Client: How does this nanobody sit on its target, a TorD/DmsD family molecular chaperone from Hippea?

Target: MDRPNTSPSFLAGRRAFSLDVKGLSVALGLCADLLFYPDEDIRQDLKNLFGLVNISTEEVEGLLEGLSLEDLQAHYIALFDVNRESIQCVPYESWWQKGRLMGDVAIELKDFYRSCGFDFNEDEFKMPADHVSLQIAFICRLLDEGMVDEACFMINKHTDWIGRLYSCVEQRSKIYGKLLRITLDLINDIKEGELCRRES

Starting nanobody: QVQLQESGGGLVQPGGSLRLSCAASGTSFGLLNMGWYRQAPGKERELVASIIPGDYGFYAESVEGRFTISRDNVKNTLYLQMNSLKPEDTAMYYCRDKLRGSWGQGTQVTVSS

The two are predicted to dock like this:
């Protein structure tokens, strides 16, 4: 009998979670929300996500240990807010591609959103199209609309940088490191699963 | 400029039903994490129900089984179907675009015999 911490080849690298397309979409939608600024209590959203991906919801209490909403908000700002002197981990793809904000990647993503029928307006969203939360929300929406080829393109072209964001965040934040780990595992399940591995 | 406008509130007897609507301006409505909140006089605003891009709804314990959140991404409209209304449901109800940070102006729901 194989032990749980040894990865038999038939289990290793194929899927982190046992979720169908609907479950993957719901989990990604929760991740998109949780990776945005926490202007209200996130405990229930974390429990919903962890329950869906079969992580013990008691881990939520450990991740939020002793943190008020105000503490979590200050942590988020210190970690992700590009307007702060002490910014730690930049949550925009253009930074990881070219070392600058609001670059060609943000324009490219806006054009792609429009080509998929989603007229994106940066003034309405108060952020560029290449923010990690918007990218994940868009992938979730494409899956929900049954636009699988477009979702796979988005994943293959515009999510590699999230691994680099994760490497930055995991050193500095237990909660946001965990959230990005789950996000990456969900993305990988889509990328390496039946949804995006099509024969031409 | 994104604007949200609630409607459908009113006076209803206990056990009755109401359907709230929230019309959203702007684009990309289907990318939004949205929610319904309520505030009774002298109390803090509380989350009632939320919906994510996959059109999956989450509910506060006090309304689960009685309220249903939904949306129409063609009409850019968020809904809250409220059944089996109780006097403690009396409040000003607000819709919110969580991702863009917008709030509506509210619609009053009063449950009274």
């Amino acid at each position: 009998m194989d032990r749980p911490n040894t990865s038999p080849s038939f289990l290793a690298g194929r899927r982190a979670f046992s979720l169908d397309v609907k479950g993957l979409s719901v989990a990604l939608g929760l991740c998109a929300d949780l990776l945005f600024y926490p202007d209200e209590d996130i405990r229930q959203d974390l429990k919903n996500l962890f329950g869906l991906v079969n992580i013990s919801t008691e881990e939520v209490e450990g991740l939020l240990e002793g943190l008020s909403l105000e503490d979590l908000q200050a942590h988020y700002i210190a970690l992700f807010d590009v307007n702060r002197e002490s910014i730690q981990c930049v949550p925009y793809e253009s930074w990881w591609q070219k070392g600058r904000l609001m670059g060609d990647v943000a324009i490219e993503l806006k054009d792609f959103y429009r080509s998929c029928g989603f007229d994106f307006n940066e003034d309405e969203f108060k952020m560029p199209a290449d923010h990690v939360s918007l990218q994940i929300a868009f992938i979730c929406r494409l899956l929900d609309e049954g636009m699988v080829d477009e979702a796979c393109f988005m994943i293959n072209k515009h999510t590699d940088w999230i691994g680099r964001l994760y490497s930055c965040v995991e050193q500095r934040s237990k909660i946001y490191g965990k959230l990005l780990r789950i996000t990456l595992d969900l993305i990988n399940d889509i990328k390496e699963g039946e949804l995006c591995r099509r024969e031409s | 400029q994104v604007q949200l406008q609630e409607s459908g509130g009113g006076l209803v007897q206990p056990g009755g039903s109401l359907r709230l609507s929230c019309a959203a301006s702007g684009t990309s409505f289907g990318l939004l994490n949205m929610g319904w909140y309520r505030q009774a006089p002298g109390k803090e605003r509380e989350l009632v129900a939320s919906i994510i891009p996959g059109d999956y709804g989450f509910y506060a314990e006090s309304v689960e089984g009685r309220f249903t959140i939904s949306r129409d991404n063609v009409k850019n409209t968020l809904y809250l179907q409220m059944n089996s209304l109780k006097p403690e449901d009396t409040a000003m109800y607000y819709c919110r675009d969580k991702l863009r940070g917008s709030w509506g102006q509210g619609t009053q729901v009063t449950v009274s015999s």

Consultant: Numbering each chain sequentially, CDR1 lies against the target's Asp119, Phe125 and Phe138, CDR2 covers a helix around Val26, and CDR3 reaches Phe36 and nearby acidic residues. All structures and binding effects here are computed, not measured in a laboratory.

Client: The first trial combines N33Y and K98Y. Binder Asn33 hydrogen-bonds to target Asp33, while Lys98 forms salt bridges with the target's Asp33, Glu40 and Asp45. What happens?

Consultant: The pair ranks far worse, and no reliable binding arrangement emerges. Lost charge pairing or crowding by the rings could be responsible.

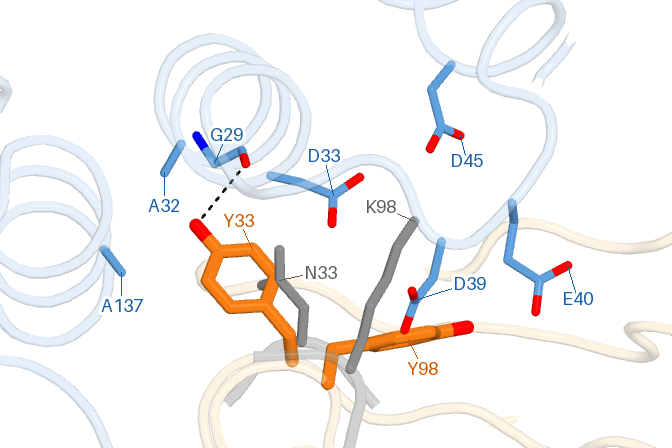
N33Y and K98Y near target Asp33, Glu40 and Asp45, with old side chains gray, new ones orange and target residues blue. Throughout, dashed lines are the polar contacts of just the one model drawn; the text follows the consensus of the predictions, so the two can differ.

Client: What about L31W with K98Q? Binder Leu31 rests against target Phe138 and Arg141, and Lys98 has those salt bridges.

Consultant: This is expected to be a much weaker binder, again with an uncertain placement. Both trials remove the lysine's charge, though neither isolates it.

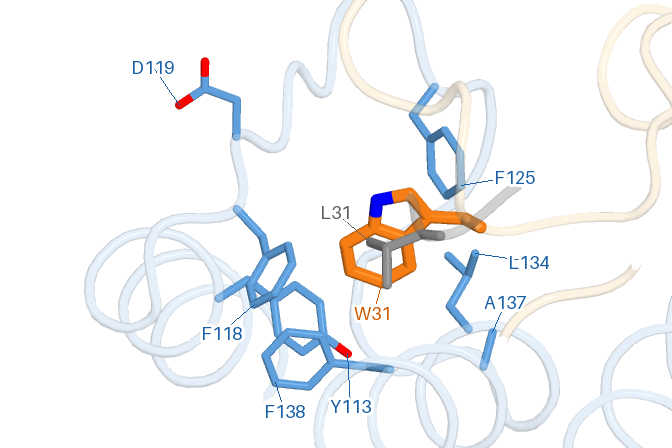
L31W near target Phe125 and Phe138.

Client: And P53V in CDR2? The proline touches target Ala137, and its backbone hydrogen-bonds to target Arg141.

Consultant: It scores far above the start and becomes the parent sequence. The nanobody shifts, placing Val53 against the target's Val26, Cys140 and Asp144. Binder Phe29 gains contact with target Tyr113 and Phe118, plus a backbone hydrogen bond to Asp119. Releasing proline's backbone constraint may let the loops settle differently.

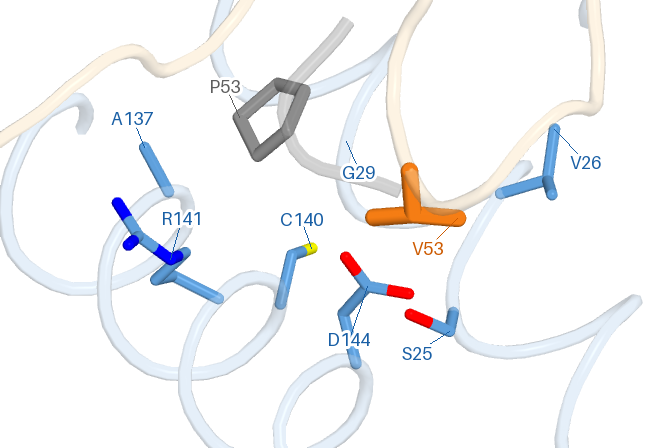
P53V among target Val26, Cys140 and Asp144.

Client: Next are F29Y and L31Q in CDR1. Phe29 nestles among the target's Tyr113, Phe118, Phe120, Phe125 and Phe138, while Leu31's backbone bonds to target Arg141.

Consultant: Together they are predicted to be severely damaging. Gln31 keeps the backbone bond, but Tyr29 touches only target Phe118. That oily pocket may not accommodate a hydroxyl.

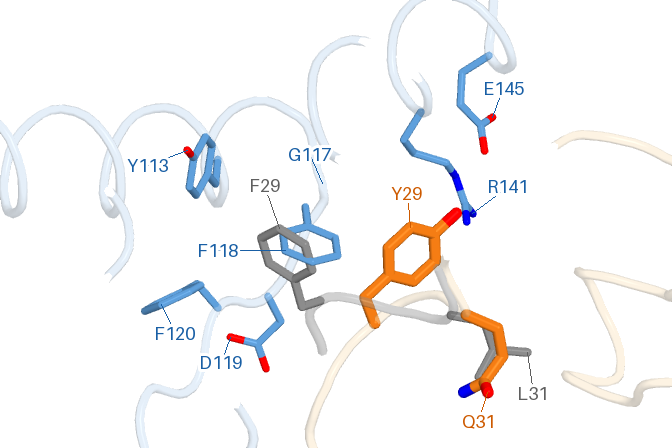
F29Y and L31Q near target Phe118 and Arg141.

Client: How do S28H and F29V fare? Ser28 hydrogen-bonds to the backbone of target Asp119, and Phe29 occupies the aromatic pocket.

Consultant: They rank far worse than the parent sequence. His28 only grazes target Asp119, and Val29 merely brushes target Arg141. Both replacements at 29 abandon most of the pocket, suggesting phenylalanine fits it particularly well, although each comes with another edit.

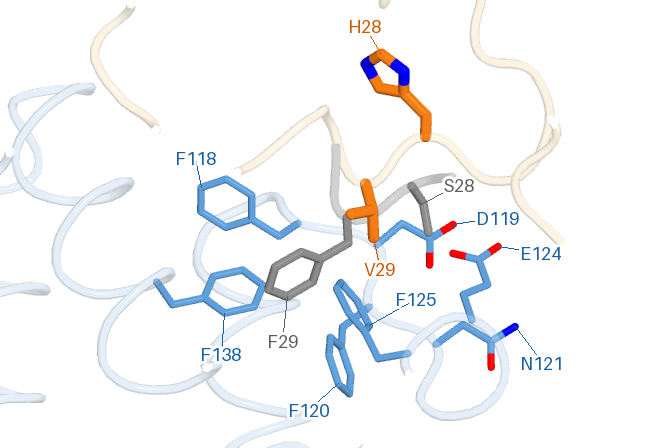
F29V and S28H near target Asp119, Phe125 and Phe138.

Client: What does K98N do alone? The CDR3 lysine now pairs with target Asp33 and Asp45.

Consultant: It scores below the parent sequence. Asparagine hydrogen-bonds to target Asp33 but makes no salt bridges. As with tyrosine and glutamine, a neutral side chain seems a poor match for this acidic patch.

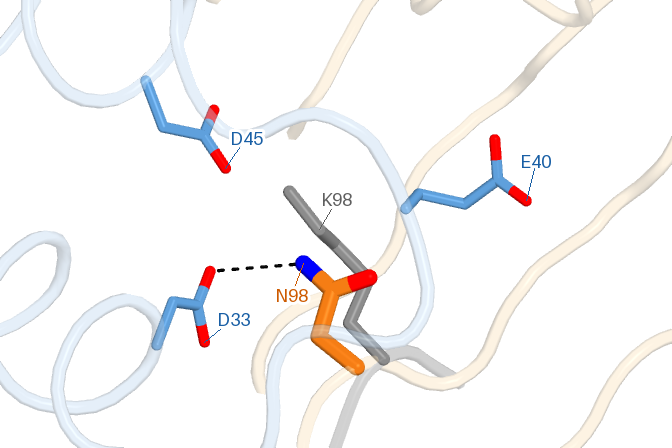
K98N beside target Asp33, Glu40 and Asp45.

Client: Consider L32P with V53A. Leu32 touches target Phe125 and Arg141, and Val53 meets target Val26, Cys140 and Asp144.

Consultant: The expected result is a weaker binder. Pro32 contacts target Cys140 instead, and Ala53 meets target Ser25, Val26 and Asp144. Binder Phe29 loses target Tyr113 and its Asp119 bond, so CDR1 is probably displaced.

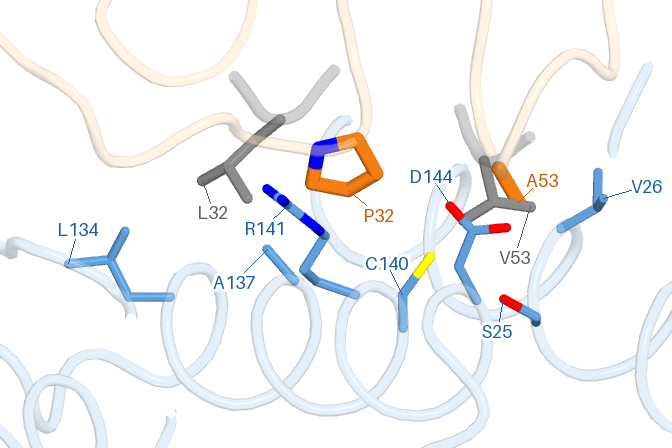
L32P and V53A near target Val26, Cys140 and Asp144.

Client: And R100F? This CDR3 arginine lies on target Phe125 and forms a salt bridge with target Glu124.

Consultant: That replacement is predicted to be damaging. The ring reaches target Phe125 and Leu134, but the salt bridge disappears, as does binder Thr27's hydrogen bond to Glu124. Hydrophobic contact apparently does not compensate.

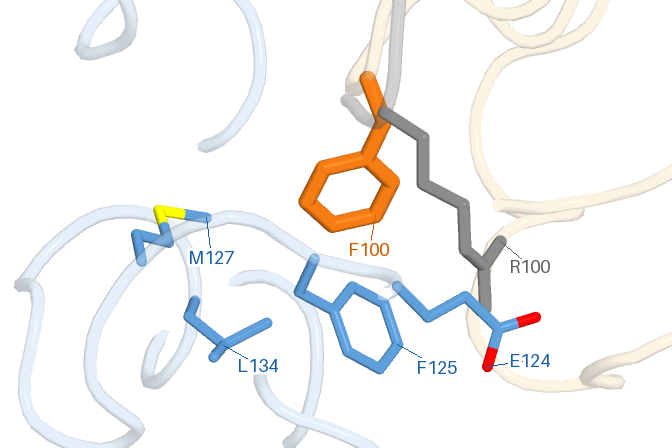
R100F near target Glu124, Phe125 and Leu134.

Client: What of G30Y with L99A? Gly30 hardly reaches target Arg141, and Leu99 leans on target Phe36.

Consultant: The combination ranks worse. The nanobody shifts, and Tyr30 meets the target's Phe118, Asp119 and Phe138, while binder Phe29 loses Tyr113 and Phe118. Ala99 has no lasting contact. The tyrosine may compete with Phe29, or the missing leucine may matter.

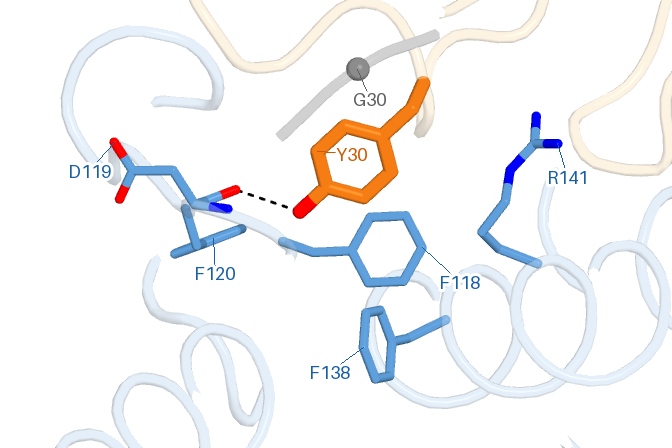
G30Y near target Phe118, Asp119 and Phe138.

Client: Now take G54E and G101L. Gly54's backbone hydrogen-bonds to target Asp144, and Gly101 makes no consistent contact.

Consultant: This pair is predicted to be advantageous and joins the parent sequence. Leu101 lies against the target's Phe36, Tyr37 and Asp39. Glu54 keeps the backbone bond but brings a negative charge near Asp144. The leucine's added packing is the likelier explanation, though neither edit is tested alone.

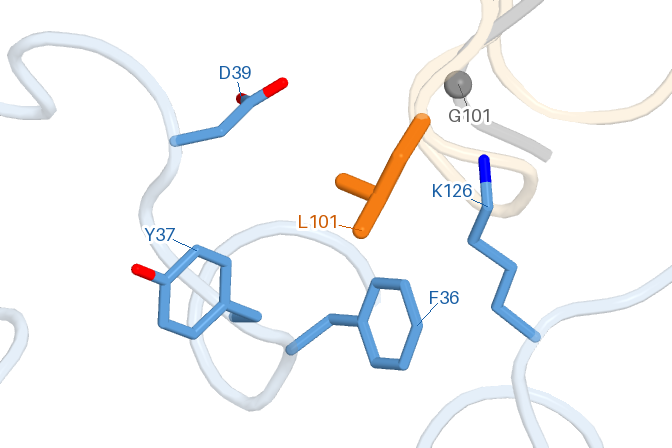
G101L beside target Phe36, Tyr37 and Asp39.

Client: How about G26M, where the CDR1 glycine just skims target Glu124?

Consultant: It scores below the new parent sequence. Methionine adds no real contact, while binder Phe29 loses target Phe118 and binder Leu32 loses target Phe125. The loop may need glycine's flexibility.

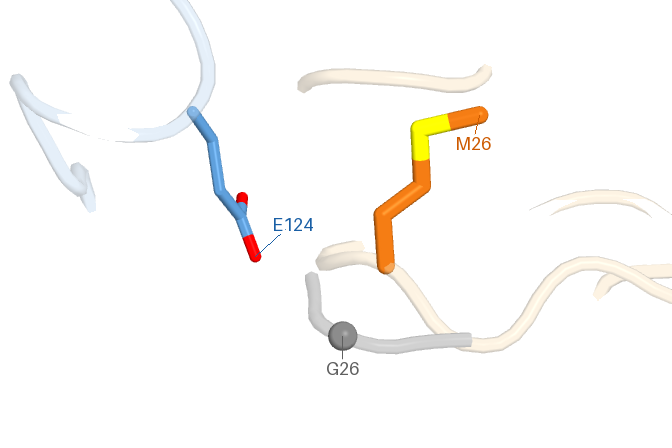
G26M near target Glu124.

Client: What happens with R100I, replacing the arginine that touches target Glu124 and Phe125?

Consultant: It ranks worse. Isoleucine keeps only Phe125, and binder Thr27 and Ser28 each lose a hydrogen bond to Glu124. The arginine may help position that glutamate for CDR1.

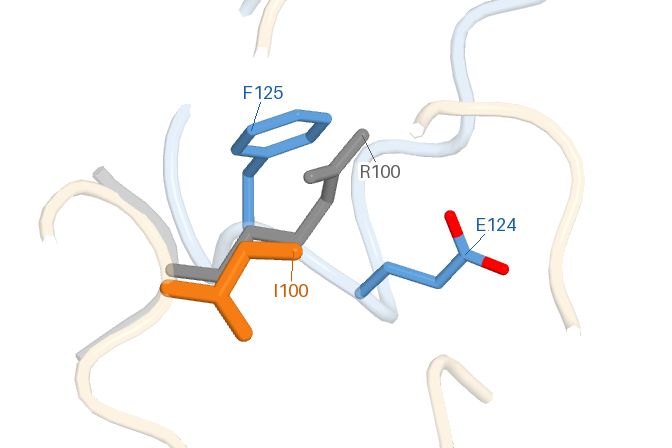
R100I beside target Glu124 and Phe125.

Client: And E54D? The glutamate sits near target Asp144 and bonds to it through the backbone.

Consultant: This is predicted to be tolerated, with no real change, so Glu54 stays. Aspartate keeps the bond and packs against Asp144, suggesting side-chain length matters little here.

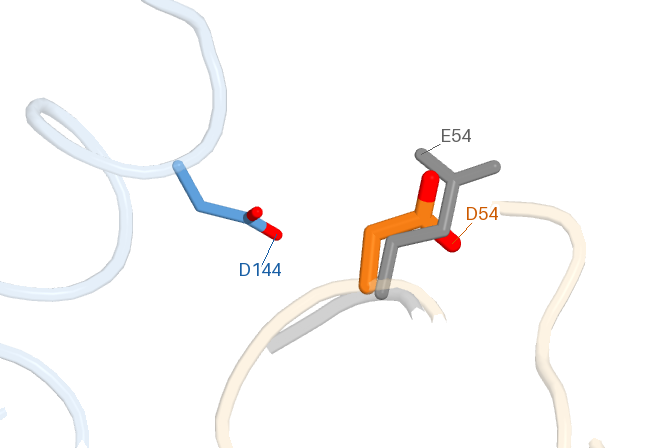
E54D beside target Asp144.

Client: Next come N33V and R96H. Asn33 hydrogen-bonds to target Asp33 and the Gly29 backbone, and Arg96 forms a salt bridge with target Asp39.

Consultant: The design is expected to be a stronger binder, and both replacements carry forward. Val33 rests against Asp33, and His96 hydrogen-bonds to Asp39. Binder Glu54 also no longer crowds the charge of target Asp144. That might help, but the contacts do not clearly explain the gain.

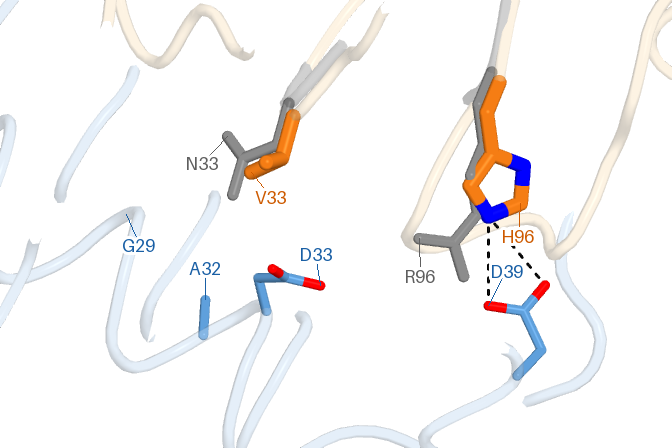
N33V and R96H near target Gly29, Asp33 and Asp39.

Client: What about G30N with L99F? Gly30 grazes target Glu124 and Arg141, and Leu99 touches target Phe36.

Consultant: They score below the parent sequence. Asn30 finds no stable partner. Phe99 spreads across target residues including Phe36, Phe125 and Met127, but binder Lys98 loses target Asp45 and binder Ser28 loses target Glu124. Disturbing those neighbors may outweigh the extra packing.

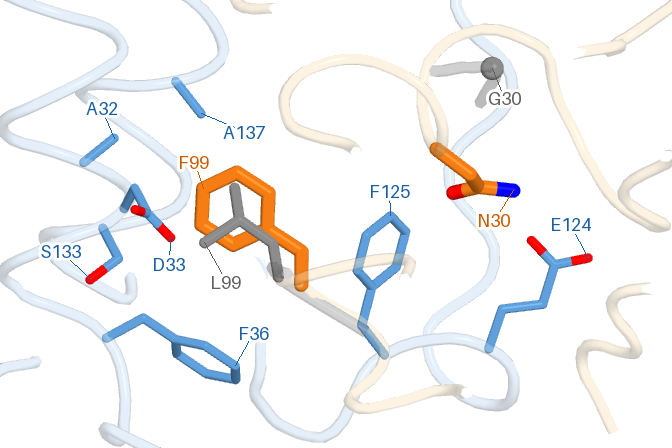
L99F and G30N near target Phe36, Glu124 and Phe125.

Client: And L32H with R100M? Leu32 contacts target Phe125 and Ala137, while Arg100 lies along target Glu124 and Phe125.

Consultant: These are predicted to be damaging. His32 keeps only Phe125. Met100 touches both of the arginine's partners but, like phenylalanine and isoleucine, cannot form the salt bridge. Either loss could contribute.

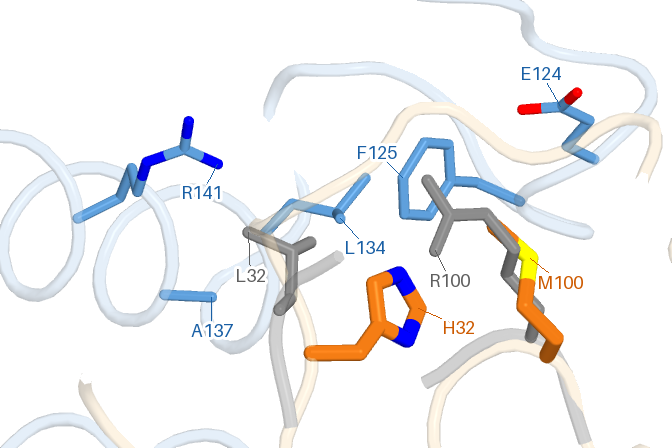
R100M and L32H near target Glu124, Phe125 and Ala137.

Client: Which design comes out best overall?

Consultant: The one carrying N33V, P53V, G54E, R96H and G101L. It ranks far better than the start, with a confidently predicted interface.

Final nanobody: QVQLQESGGGLVQPGGSLRLSCAASGTSFGLLVMGWYRQAPGKERELVASIIVEDYGFYAESVEGRFTISRDNVKNTLYLQMNSLKPEDTAMYYCHDKLRLSWGQGTQVTVSS

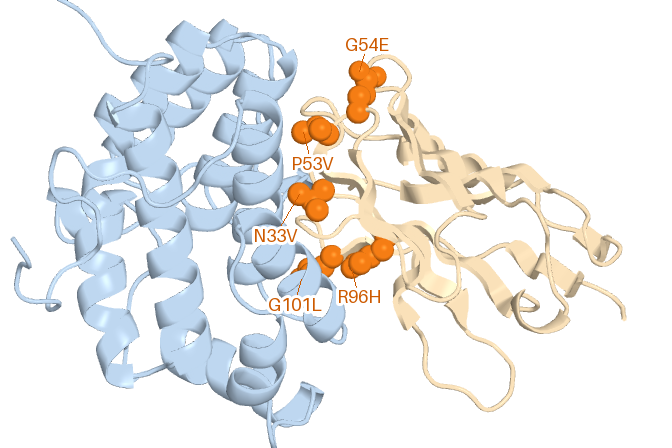
The whole final complex, with the target pale blue, the binder pale orange and side chains that differ from the start as orange spheres.

Client: So what does this target want from a binder?

Consultant: The predictions favor phenylalanine at binder position 29 in the target's aromatic pocket, supported by Leu32 on target Phe125 and by Thr27 and Ser28 bonding to target Glu124. They favor positive side chains at 98, facing target Asp33 and Asp45, and at 100, facing Glu124. Valine at 53 suits the surface near target Val26, and leucines at 99 and 101 appear to suit target Phe36. Val33 and His96 are supported only as a pair, and either acidic residue serves at 54.

The predictions argue against neutralizing 98 or 100, disturbing Phe29, or enlarging the glycines at 26 and 30, though the evidence for 29 and 30 comes from paired edits. Added bulk looks unhelpful wherever it dislodges these neighboring contacts.